Design review of a 74-residue minibinder against a DNA-binding response regulator

The target is a DNA-binding response regulator from Bacteroidota; the sequence used may be a single domain of it.

Target sequence: MSLRILIVEDEILIAETIKLYLEEQDYQVLDICISYEEAVESFHRERPDLVILDIRLYGPKSGIDFANFLQEQSEKTAFIYLTSQHDRRIFDLALETTPYGYLAKPIQKESLWTTVETAYRLFHEGSPPTITFTLFDGQKKHKVNEREIVCVKSEHVYSNVQLIDGRQIVTRKPLSQFLQQIQSKLLFRCHRSFIINTLYVNDWDNNSVTMVNGEIVPVSRSKRDILGKMLGGLE

Starting binder sequence: DEDEMLDKALEIAKKLGLKNIYIKTVEGKNRVYFVVFDLDRKAALIVAFKDGKLEEYYFYRDGKKYYIRASDLQ

Predicted starting complex, target first:
């Protein structure tokens, strides 16, 4: 039986791309909705097995509002968030929902297929997933979750992953590949040489952030507006 | 035993030709999935364990999906 999927995404080209990727694996895309209101109407009509859901939508209501709608139904429906970046307020609200996966934009085929596959299977167990990552330092395998990471510093071909407990894991991966591995809503590449976890920012200005472990991280000019929104999104 | 499951997933990944890999673990109540990516080869592997035992794996390569049950392994 083909998995029946609803896409809720206001950027049509992204939604069509996701649809094409899903149809390569014989998933059925029921509809593409750009707003909360369209998604509610389509949900009642189509009754999907799984929803792929952008946090930002057209109109005043967000993907988080639709996730709450899904969780208020008598029969639950699995959903996966799509996201680029989050402010702290959006992150806190997303924590109050129970997604079965997250996908960072830009969407990669293999990440989409594997996330959909595992999300649907774990949903049938009734168990929201715990997601961890394996980092290799050349000697040991380290199991790490996204909430343990304070920041990541690039040092040539290595990434120095600084953990909240004070450990540092040096892995032979560039920052771009690290981000693709983690796919976290908390991690933000604020500079060509740094990734920060926005949960652990202690202080910031236009040029830098200070992390709770004392690390002072520069912020690239192109990242200032997005980061300011992420850190100051609470009114 | 999670280290043993991960080592088995890595063994499968190696036999399938994956080299520059990234590993995500997706853990539920009774099942653990090791998702192994090789971005250079545009390949991904899901290795599923149920109650600590290898159940099946899925391999994505060149836009195609291959499904293997544990009973089908030598």
């Amino acid at each position: 039986m083909s998995l029946r999927i609803l896409i809720v995404e206001d950027e049509i080209l992204i939604a069509e791309t996701i649809k094409l990727y899903l149809e390569e694996q014989d998933y059925q895309v029921l509809d593409i909705c750009i707003s909360y209101e369209e998604a509610v109407e389509s949900f009642h009509r189509e009754r999907p097995d799984l929803v792929i859901l952008d946090i930002r939508l057209y109109g005043p209501k967000s993907g988080i509002d639709f996730a709450n709608f899904l969780q208020e139904q008598s029969e639950k429906t699995a959903f996966i968030y799509l996201t680029s970046q989050h402010d702290r307020r959006i992150f806190d609200l997303a924590l109050e929902t129970t997604p079965y996966g997250y996908l960072a934009k830009p969407i990669q085929k293999e990440s989409l297929w594997t996330t959909v596959e595992t999300a649907y299977r774990l949903f049938h167990e009734g168990s929201p997933p715990t997601i961890t990552f394996t980092l290799f330092d050349g000697q040991k395998k380290h199991k790490v979750n996204e909430r343990e990471i304070v920041c990541v510093k690039s040092e040539h071909v290595y990434s120095n992953v600084q953990l909240i407990d004070g450990r540092q894991i040096v892995t032979r991966k560039p920052l771009s590949q690290f981000l693709q591995q983690i796919q976290s809503k908390l991690l933000f590449r604020c500079h060509r040489s740094f990734i920060i976890n926005t949960l652990y920012v202690n202080d910031w200005d236009n040029n830098s952030v200070t992390m709770v472990n004392g690390e002072i991280v520069p912020v690239s000019r192109s990242k200032r507006d997005i980061l300011g929104k992420m850190l100051g999104g609470l009114e | 035993d999670e280290d043993e499951m991960l080592d088995k997933a890595l063994e499968i990944a190696k036999k399938l030709g994956l080299k520059n890999i990234y590993i995500k673990t997706v853990e539920g109540k009774n099942r653990v999935y090791f998702v192994v990516f090789d971005l250079d080869r545009k390949a991904a592997l899901i290795v599923a364990f149920k109650d600590g035992k290898l159940e099946e794996y899925y391999f994505y390569r060149d836009g195609k999906k291959y499904y293997i049950r544990a009973s089908d392994l030598q």

Everything below, structures and outcomes alike, was computed rather than measured: the effect of each change was read from a structure prediction model's own judgement of the interface.

The first mutant was built on the starting design, which served as the reference, and carried E27Q and Y33Q. In the binder's first strand, Glu27 paired through its backbone with target Thr130 and formed a salt bridge with target Lys143. In the second strand, Tyr33 lay against target Thr118, Arg121 and Leu122. What followed for binding was a predicted impairment, and a large one, so the reference stayed as it was. The model gave neither glutamine a reliable position, so the new contacts are unknown. A likely reason is the loss of a negative charge facing Lys143 together with the loss of an aromatic ring beside Leu122, though the two effects cannot be separated.

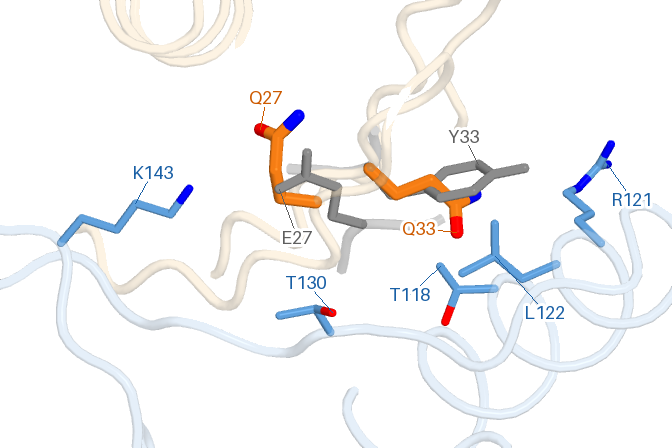
E27Q and Y33Q on the binder, old side chains in gray and new ones in orange, with target residues Thr118, Arg121, Leu122, Thr130 and Lys143 in blue. Each close-up shows one of several predicted models, with close polar atoms joined by dashes; only those that persist from model to model count as bonds in the text.

The next mutant combined T25N, G28Y and K42H. Thr25, in the first strand, paired through its backbone with target Thr132. Gly28, in the loop after that strand, made only slight contact with target Leu122, Glu125 and Ser127, and Lys42, in another loop, came just within reach of target Glu110. Against the reference, this variant was predicted to bind far more weakly, and it was not carried forward. None of the three new residues was placed with confidence. Tyrosine is far bulkier than glycine, so crowding at position 28 may have contributed, but the contacts do not settle which change mattered.

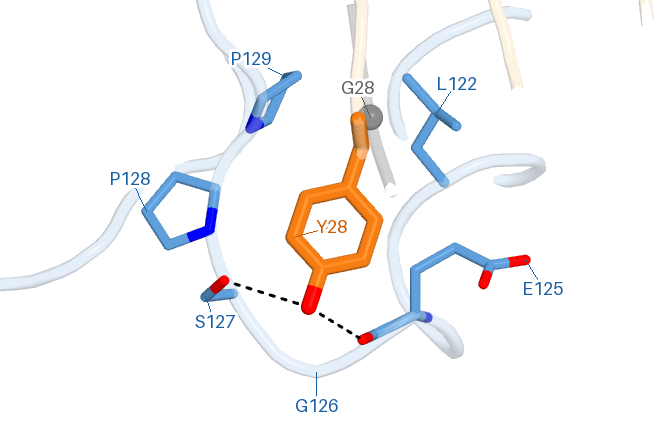
G28Y in the binder's loop, near target residues Leu122, Glu125, Gly126, Ser127, Pro128 and Pro129.

N20Y and F37R came next. Asn20, in the loop leading into the first strand, hydrogen-bonded to target Lys173, while Phe37, in the second strand, rested on target Glu110, Ser111 and Thr114. The pair left a much weaker binder by prediction, and the reference was kept. Tyr20 had only a faint contact with target Gln177, and the neighbouring backbone bond from Ile21 to Lys173 disappeared. Arg37 did form a salt bridge with Glu110 and hydrogen bonds to target Gln108 and Ser111. Those polar gains apparently did not make up for what was lost, which may include the aromatic surface of Phe37.

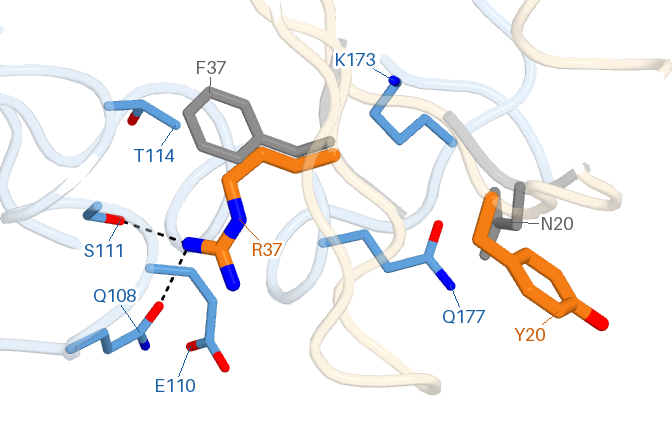
F37R and N20Y on the binder, with target residues Gln108, Glu110, Ser111, Thr114, Lys173 and Gln177.

The following mutant carried I23V and R31L. Ile23, in the first strand, paired through its backbone with target Thr134, lay against Thr134 and Phe136, and made a backbone hydrogen bond to target Gln181. Arg31, at the start of the second strand, held target Glu125 by a salt bridge as well as a backbone hydrogen bond. The effect on the binder's hold on the target was predicted to be tighter, and this mutant became the new reference. Val23 kept everything but the bond to Gln181. Leu31 gave up the salt bridge, kept the backbone bond to Glu125 and now also covered target Leu122. That nonpolar contact may account for part of the gain, although the two changes were not tested apart.

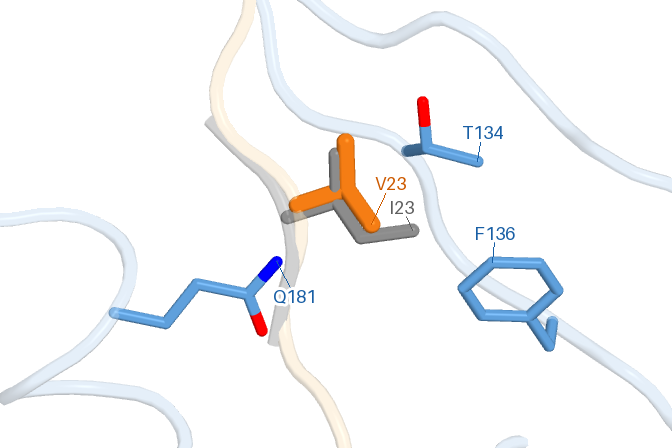
I23V in the binder's first strand, with target residues Thr134, Phe136 and Gln181.

On that reference, Y22N, Y33F and Y58I were made together. Tyr22, in the first strand, touched target Lys173, Gln177 and Gln181 and hydrogen-bonded to Gln177. Tyr33 covered Thr118, Arg121 and Leu122, and Tyr58, in the fourth strand, lay against Arg121 with a hydrogen bond to it. What followed for binding was a predicted enhancement, and all three changes were carried forward. Asn22 now hydrogen-bonded to Lys173 and met Gln181; Ile58 moved its contact to target Glu117. Phe33 held the same three target residues as the tyrosine had, which suggests that the ring, not the hydroxyl, is what matters there. Several other contacts were lost, so the source of the gain is uncertain.

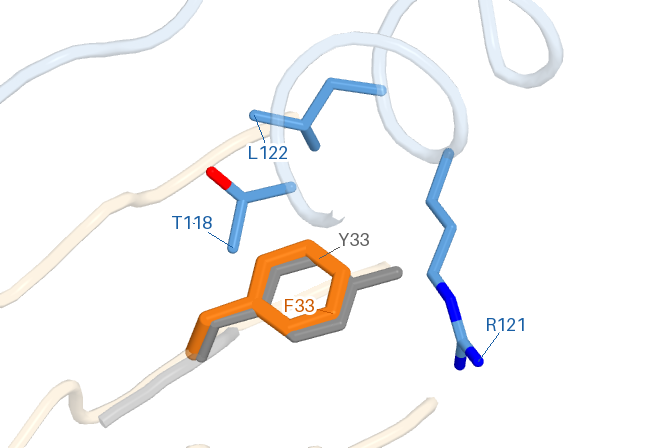
Y33F in the binder's second strand, with target residues Thr118, Arg121 and Leu122.

A mutant with K29E, L39V and Y60R followed. Lys29, in the loop between the first two strands, made backbone hydrogen bonds to Glu125 and Ser127 and lay along Glu125. Leu39, in a loop, had no steady contact, and Tyr60, in the fourth strand, sat against target Gln25, Trp113 and Thr114. This variant and the reference were predicted to bind about the same, so the reference did not change. Glu29 kept its backbone bonds, Val39 stayed without steady contact, and Arg60 still covered Gln25 and Trp113. Retaining most of these contacts probably explains the small effect.

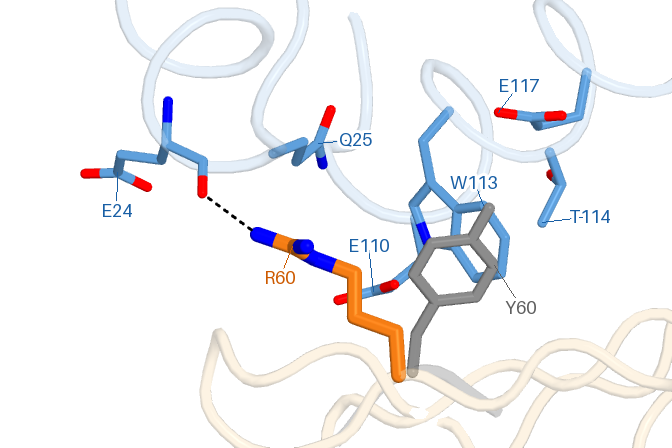
Y60R in the binder's fourth strand, with target residues Glu24, Gln25, Glu110, Trp113, Thr114 and Glu117.

K24M and K42P were tried next. Lys24, in the first strand, lay against target Ile131 and Phe133; Lys42 was still only at the edge of Glu110. The two changes left a stronger binder by prediction, and the mutant became the reference. Met24 rested on Phe133 and target Ile182, while Pro42 touched no more than the lysine had. An uncharged, nonpolar side chain plausibly suits Phe133 and Ile182 better than lysine does, but a contribution from Pro42 cannot be excluded.

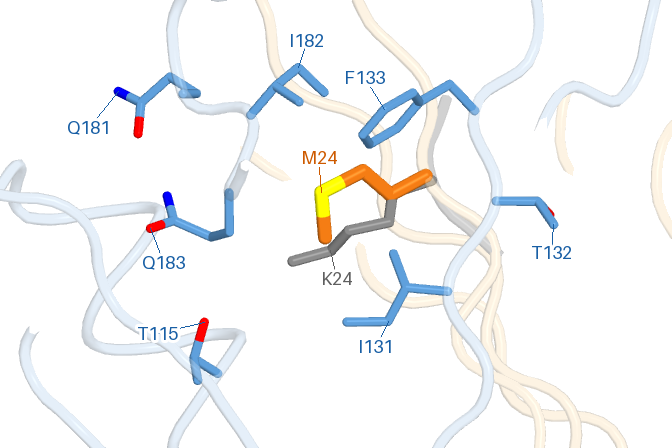
K24M in the binder's first strand, with target residues Thr115, Ile131, Thr132, Phe133, Gln181, Ile182 and Gln183.

Then came D1S and K65R. Asp1, at the start of the chain, had no steady contact, and Lys65, in the fifth strand, only grazed target Gln25, Tyr27 and Glu117. The effect on the binder's hold was predicted to be neither tighter nor looser, and the reference stood. Ser1 remained free of the target. Arg65 gained hydrogen bonds to Gln25 and Tyr27 and a salt bridge with Glu117, yet the prediction did not reward them; the contacts do not say why.

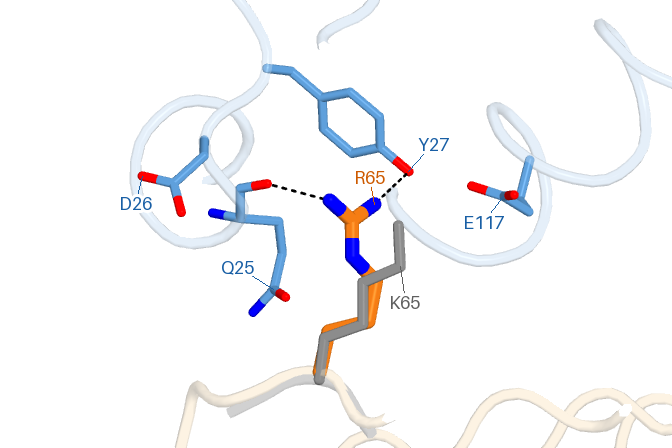
K65R in the binder's fifth strand, beside target residues Gln25, Asp26, Tyr27 and Glu117, in the mutant that also carried D1S.

K65R appeared again, this time with I21T and N30D. Ile21, in the first strand, and Asn30, in the loop after it, each reached the target through a backbone hydrogen bond, to Lys173 and Glu125 respectively. What followed for binding was no net effect, as predicted, and nothing was carried forward. Thr21 and Asp30 kept those bonds, and Arg65 made the same new contacts as before. Asp30 placed a negative charge near Glu125, which would be expected to cost something, but any cost was hidden in the combination.

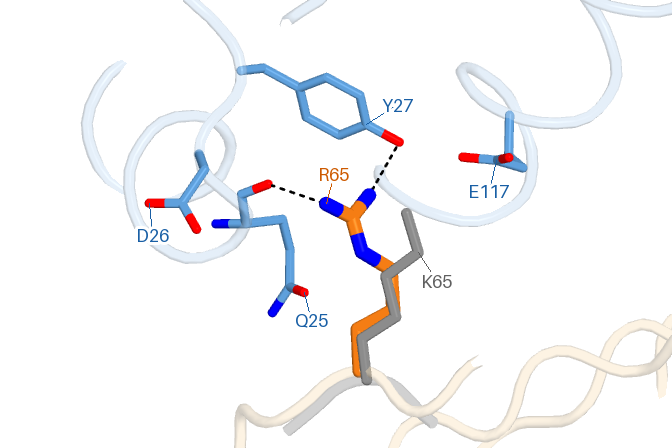
K65R beside target residues Gln25, Asp26, Tyr27 and Glu117, in the mutant that also carried I21T and N30D.

I21T and N30D were then joined by F59Q. Phe59, in the fourth strand, had no steady contact with the target; Ile21 and Asn30 held their backbone bonds as described. Against the reference, the variant was again predicted to bind about equally well, and the reference was retained. Thr21 and Asp30 preserved their backbone bonds, and Gln59 stayed clear of the target. Since positions 21 and 30 reach the target through their backbones, their side chains may matter less.

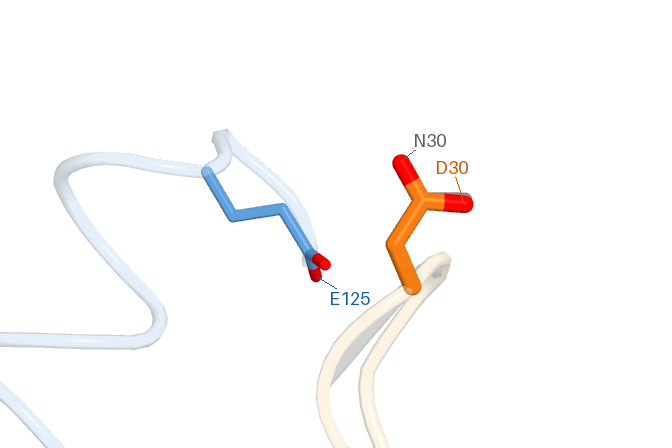
N30D in the binder's loop, close to target residue Glu125.

Another mutant carried N30D, D51N and K65R. Asn30 and Lys65 had the contacts already given, and Asp51, in a loop, had none that lasted. The changes left an equally good binder by prediction, so the reference was unchanged. Asp30 again kept its backbone bond near the like charge of Glu125, Asn51 stayed away from the target, and Arg65 once more engaged Gln25, Tyr27 and Glu117. Extra polar contacts at this edge again brought no predicted benefit.

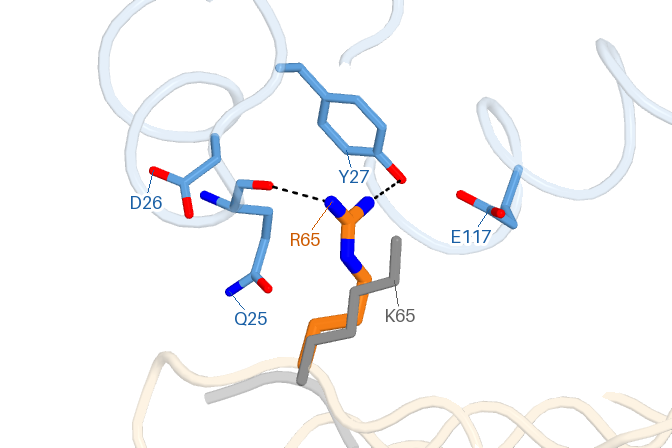
K65R beside target residues Gln25, Asp26, Tyr27 and Glu117, in the mutant that also carried N30D and D51N.

L39Y, E56W and Y60W were combined next. In the current reference, Leu39 lay against Lys173, Gln177 and target Gln180, with a backbone bond to Gln180. Glu56, in the fourth strand, formed a salt bridge with Arg121, and Tyr60 covered Gln25, Trp113 and Thr114. The predicted effect was neither tighter nor looser, and the reference was kept. Tyr39 shifted to Gln177 and Gln181, Trp56 replaced the salt bridge with contact against Arg121, and Trp60 kept the tyrosine's contacts while adding Glu117. Gains and losses may simply have balanced, with Asn20 and Asn22 losing hydrogen bonds elsewhere.

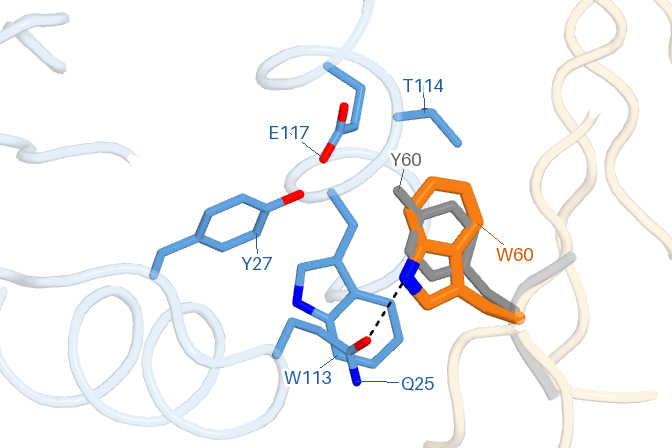
Y60W in the binder's fourth strand, with target residues Gln25, Tyr27, Trp113, Thr114 and Glu117.

The mutant after that carried N20T and G28S. Asn20 now hydrogen-bonded to Gln177, and Gly28 still made only slight contact with Leu122, Glu125 and Ser127. What followed for binding was a predicted impairment, and the reference stayed. Thr20 lost the hydrogen bond. Ser28 gained side-chain bonds to the backbone of Ser127 and Pro128, but the backbone bonds of Lys29 and Asn30 to the target vanished. Losing that backbone anchoring is a likely reason, though the share due to each change is unknown.

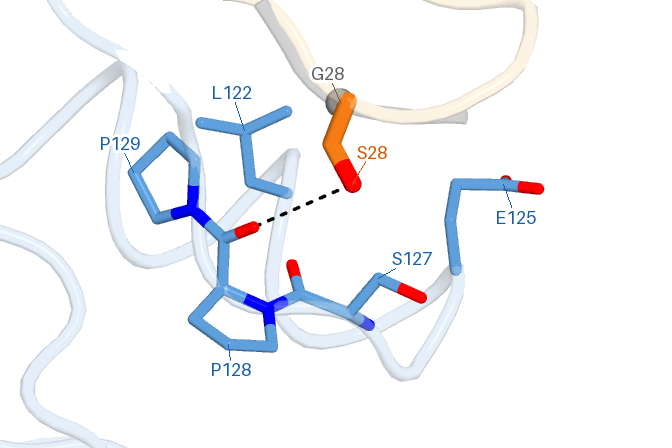
G28S in the binder's loop, with target residues Leu122, Glu125, Ser127, Pro128 and Pro129.

F37V and G63R followed. Phe37 lay against Glu110, Ser111 and Gln181, while Gly63, in a loop, made a backbone bond to Gln25. Against the reference, the variant was predicted to bind more weakly and was set aside. Val37 touched only Glu110, and Arg63 exchanged the backbone bond for a salt bridge with target Glu24. The smaller side chain at position 37 probably covered too little surface, although G63R may share the blame.

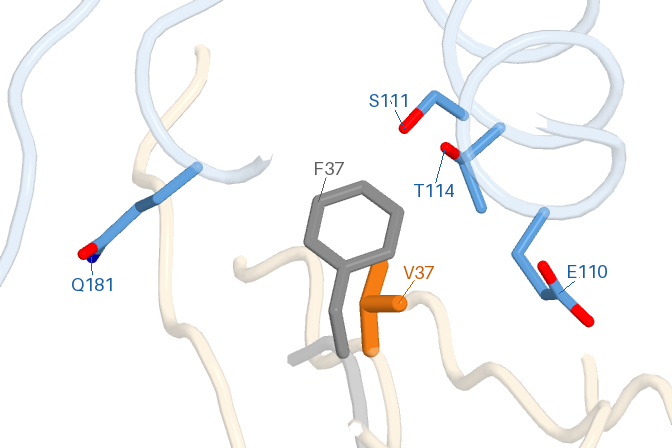
F37V in the binder's second strand, with target residues Glu110, Ser111, Thr114 and Gln181.

D7L, I21R and D38E were also made together. Asp7, in the first helix, formed a salt bridge with target Lys141; Ile21 held its backbone bond to Lys173; and Asp38, at the end of the second strand, just met Gln180. This left a much weaker binder by prediction, and the reference was not replaced. Leu7 had little contact with Lys141, and Arg21 and Glu38 had no steady contact at all. Losing the charge opposite Lys141 and placing a positive charge near Lys173 are both plausible causes, but they were not separated.

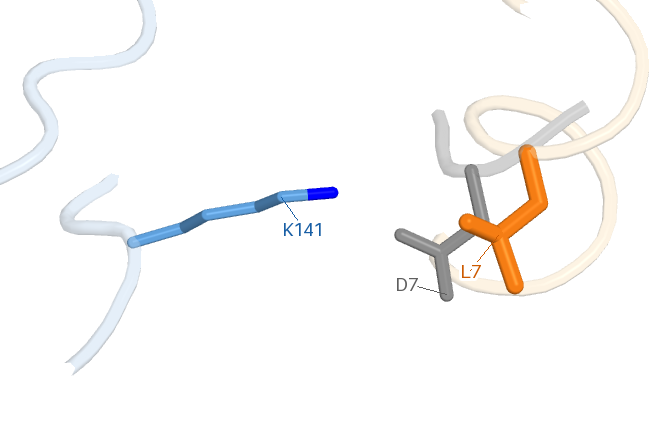
D7L in the binder's first helix, with target residue Lys141.

The best design overall was therefore the reference set by K24M and K42P, which also carries Y22N, I23V, R31L, Y33F and Y58I. It was predicted to be far better than the starting design.

Final binder sequence: DEDEMLDKALEIAKKLGLKNINVMTVEGKNLVFFVVFDLDRPAALIVAFKDGKLEEYIFYRDGKKYYIRASDLQ

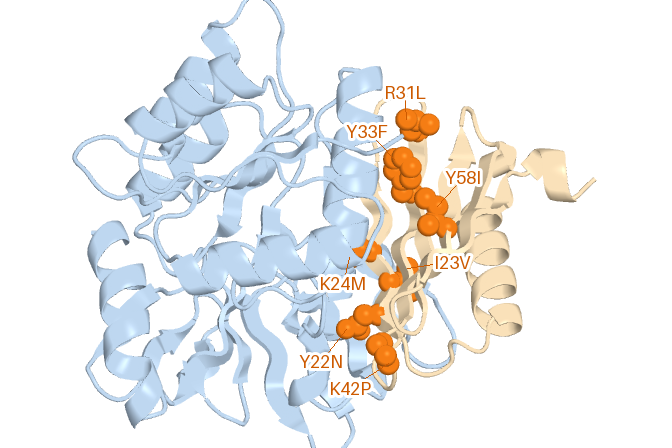
The whole final complex, target in pale blue and binder in pale orange, with side chains that differ from the start shown as orange spheres.

For this target, the predictions favor a binder whose first strand pairs with target residues 130 to 134 and whose second strand covers the helix around Thr118, Arg121 and Leu122. Position 33 appears to want an aromatic ring without needing its hydroxyl, and position 37 a large aromatic one, since both arginine and valine there came with losses, each time alongside another change. Nonpolar side chains look suitable at 24 and 31, and valine at 23. Acidic residues at 7 and 27 match Lys141 and Lys143 and are best kept, though neither was tested alone. Asparagine at 20 and glycine at 28 also seem worth keeping, as every mutant that replaced either was predicted to be weaker. Positions 21 and 30 tolerated threonine and aspartate while their backbone bonds held, but arginine at 21 was part of a much weaker mutant. Position 60 accepted arginine or tryptophan in combinations without a clear change, and arginine at 65 added contacts but no predicted gain. The main things to avoid are polar replacements on the nonpolar patches, bulk in the loop at 28, and trusting a new salt bridge to repay lost surface or backbone bonds.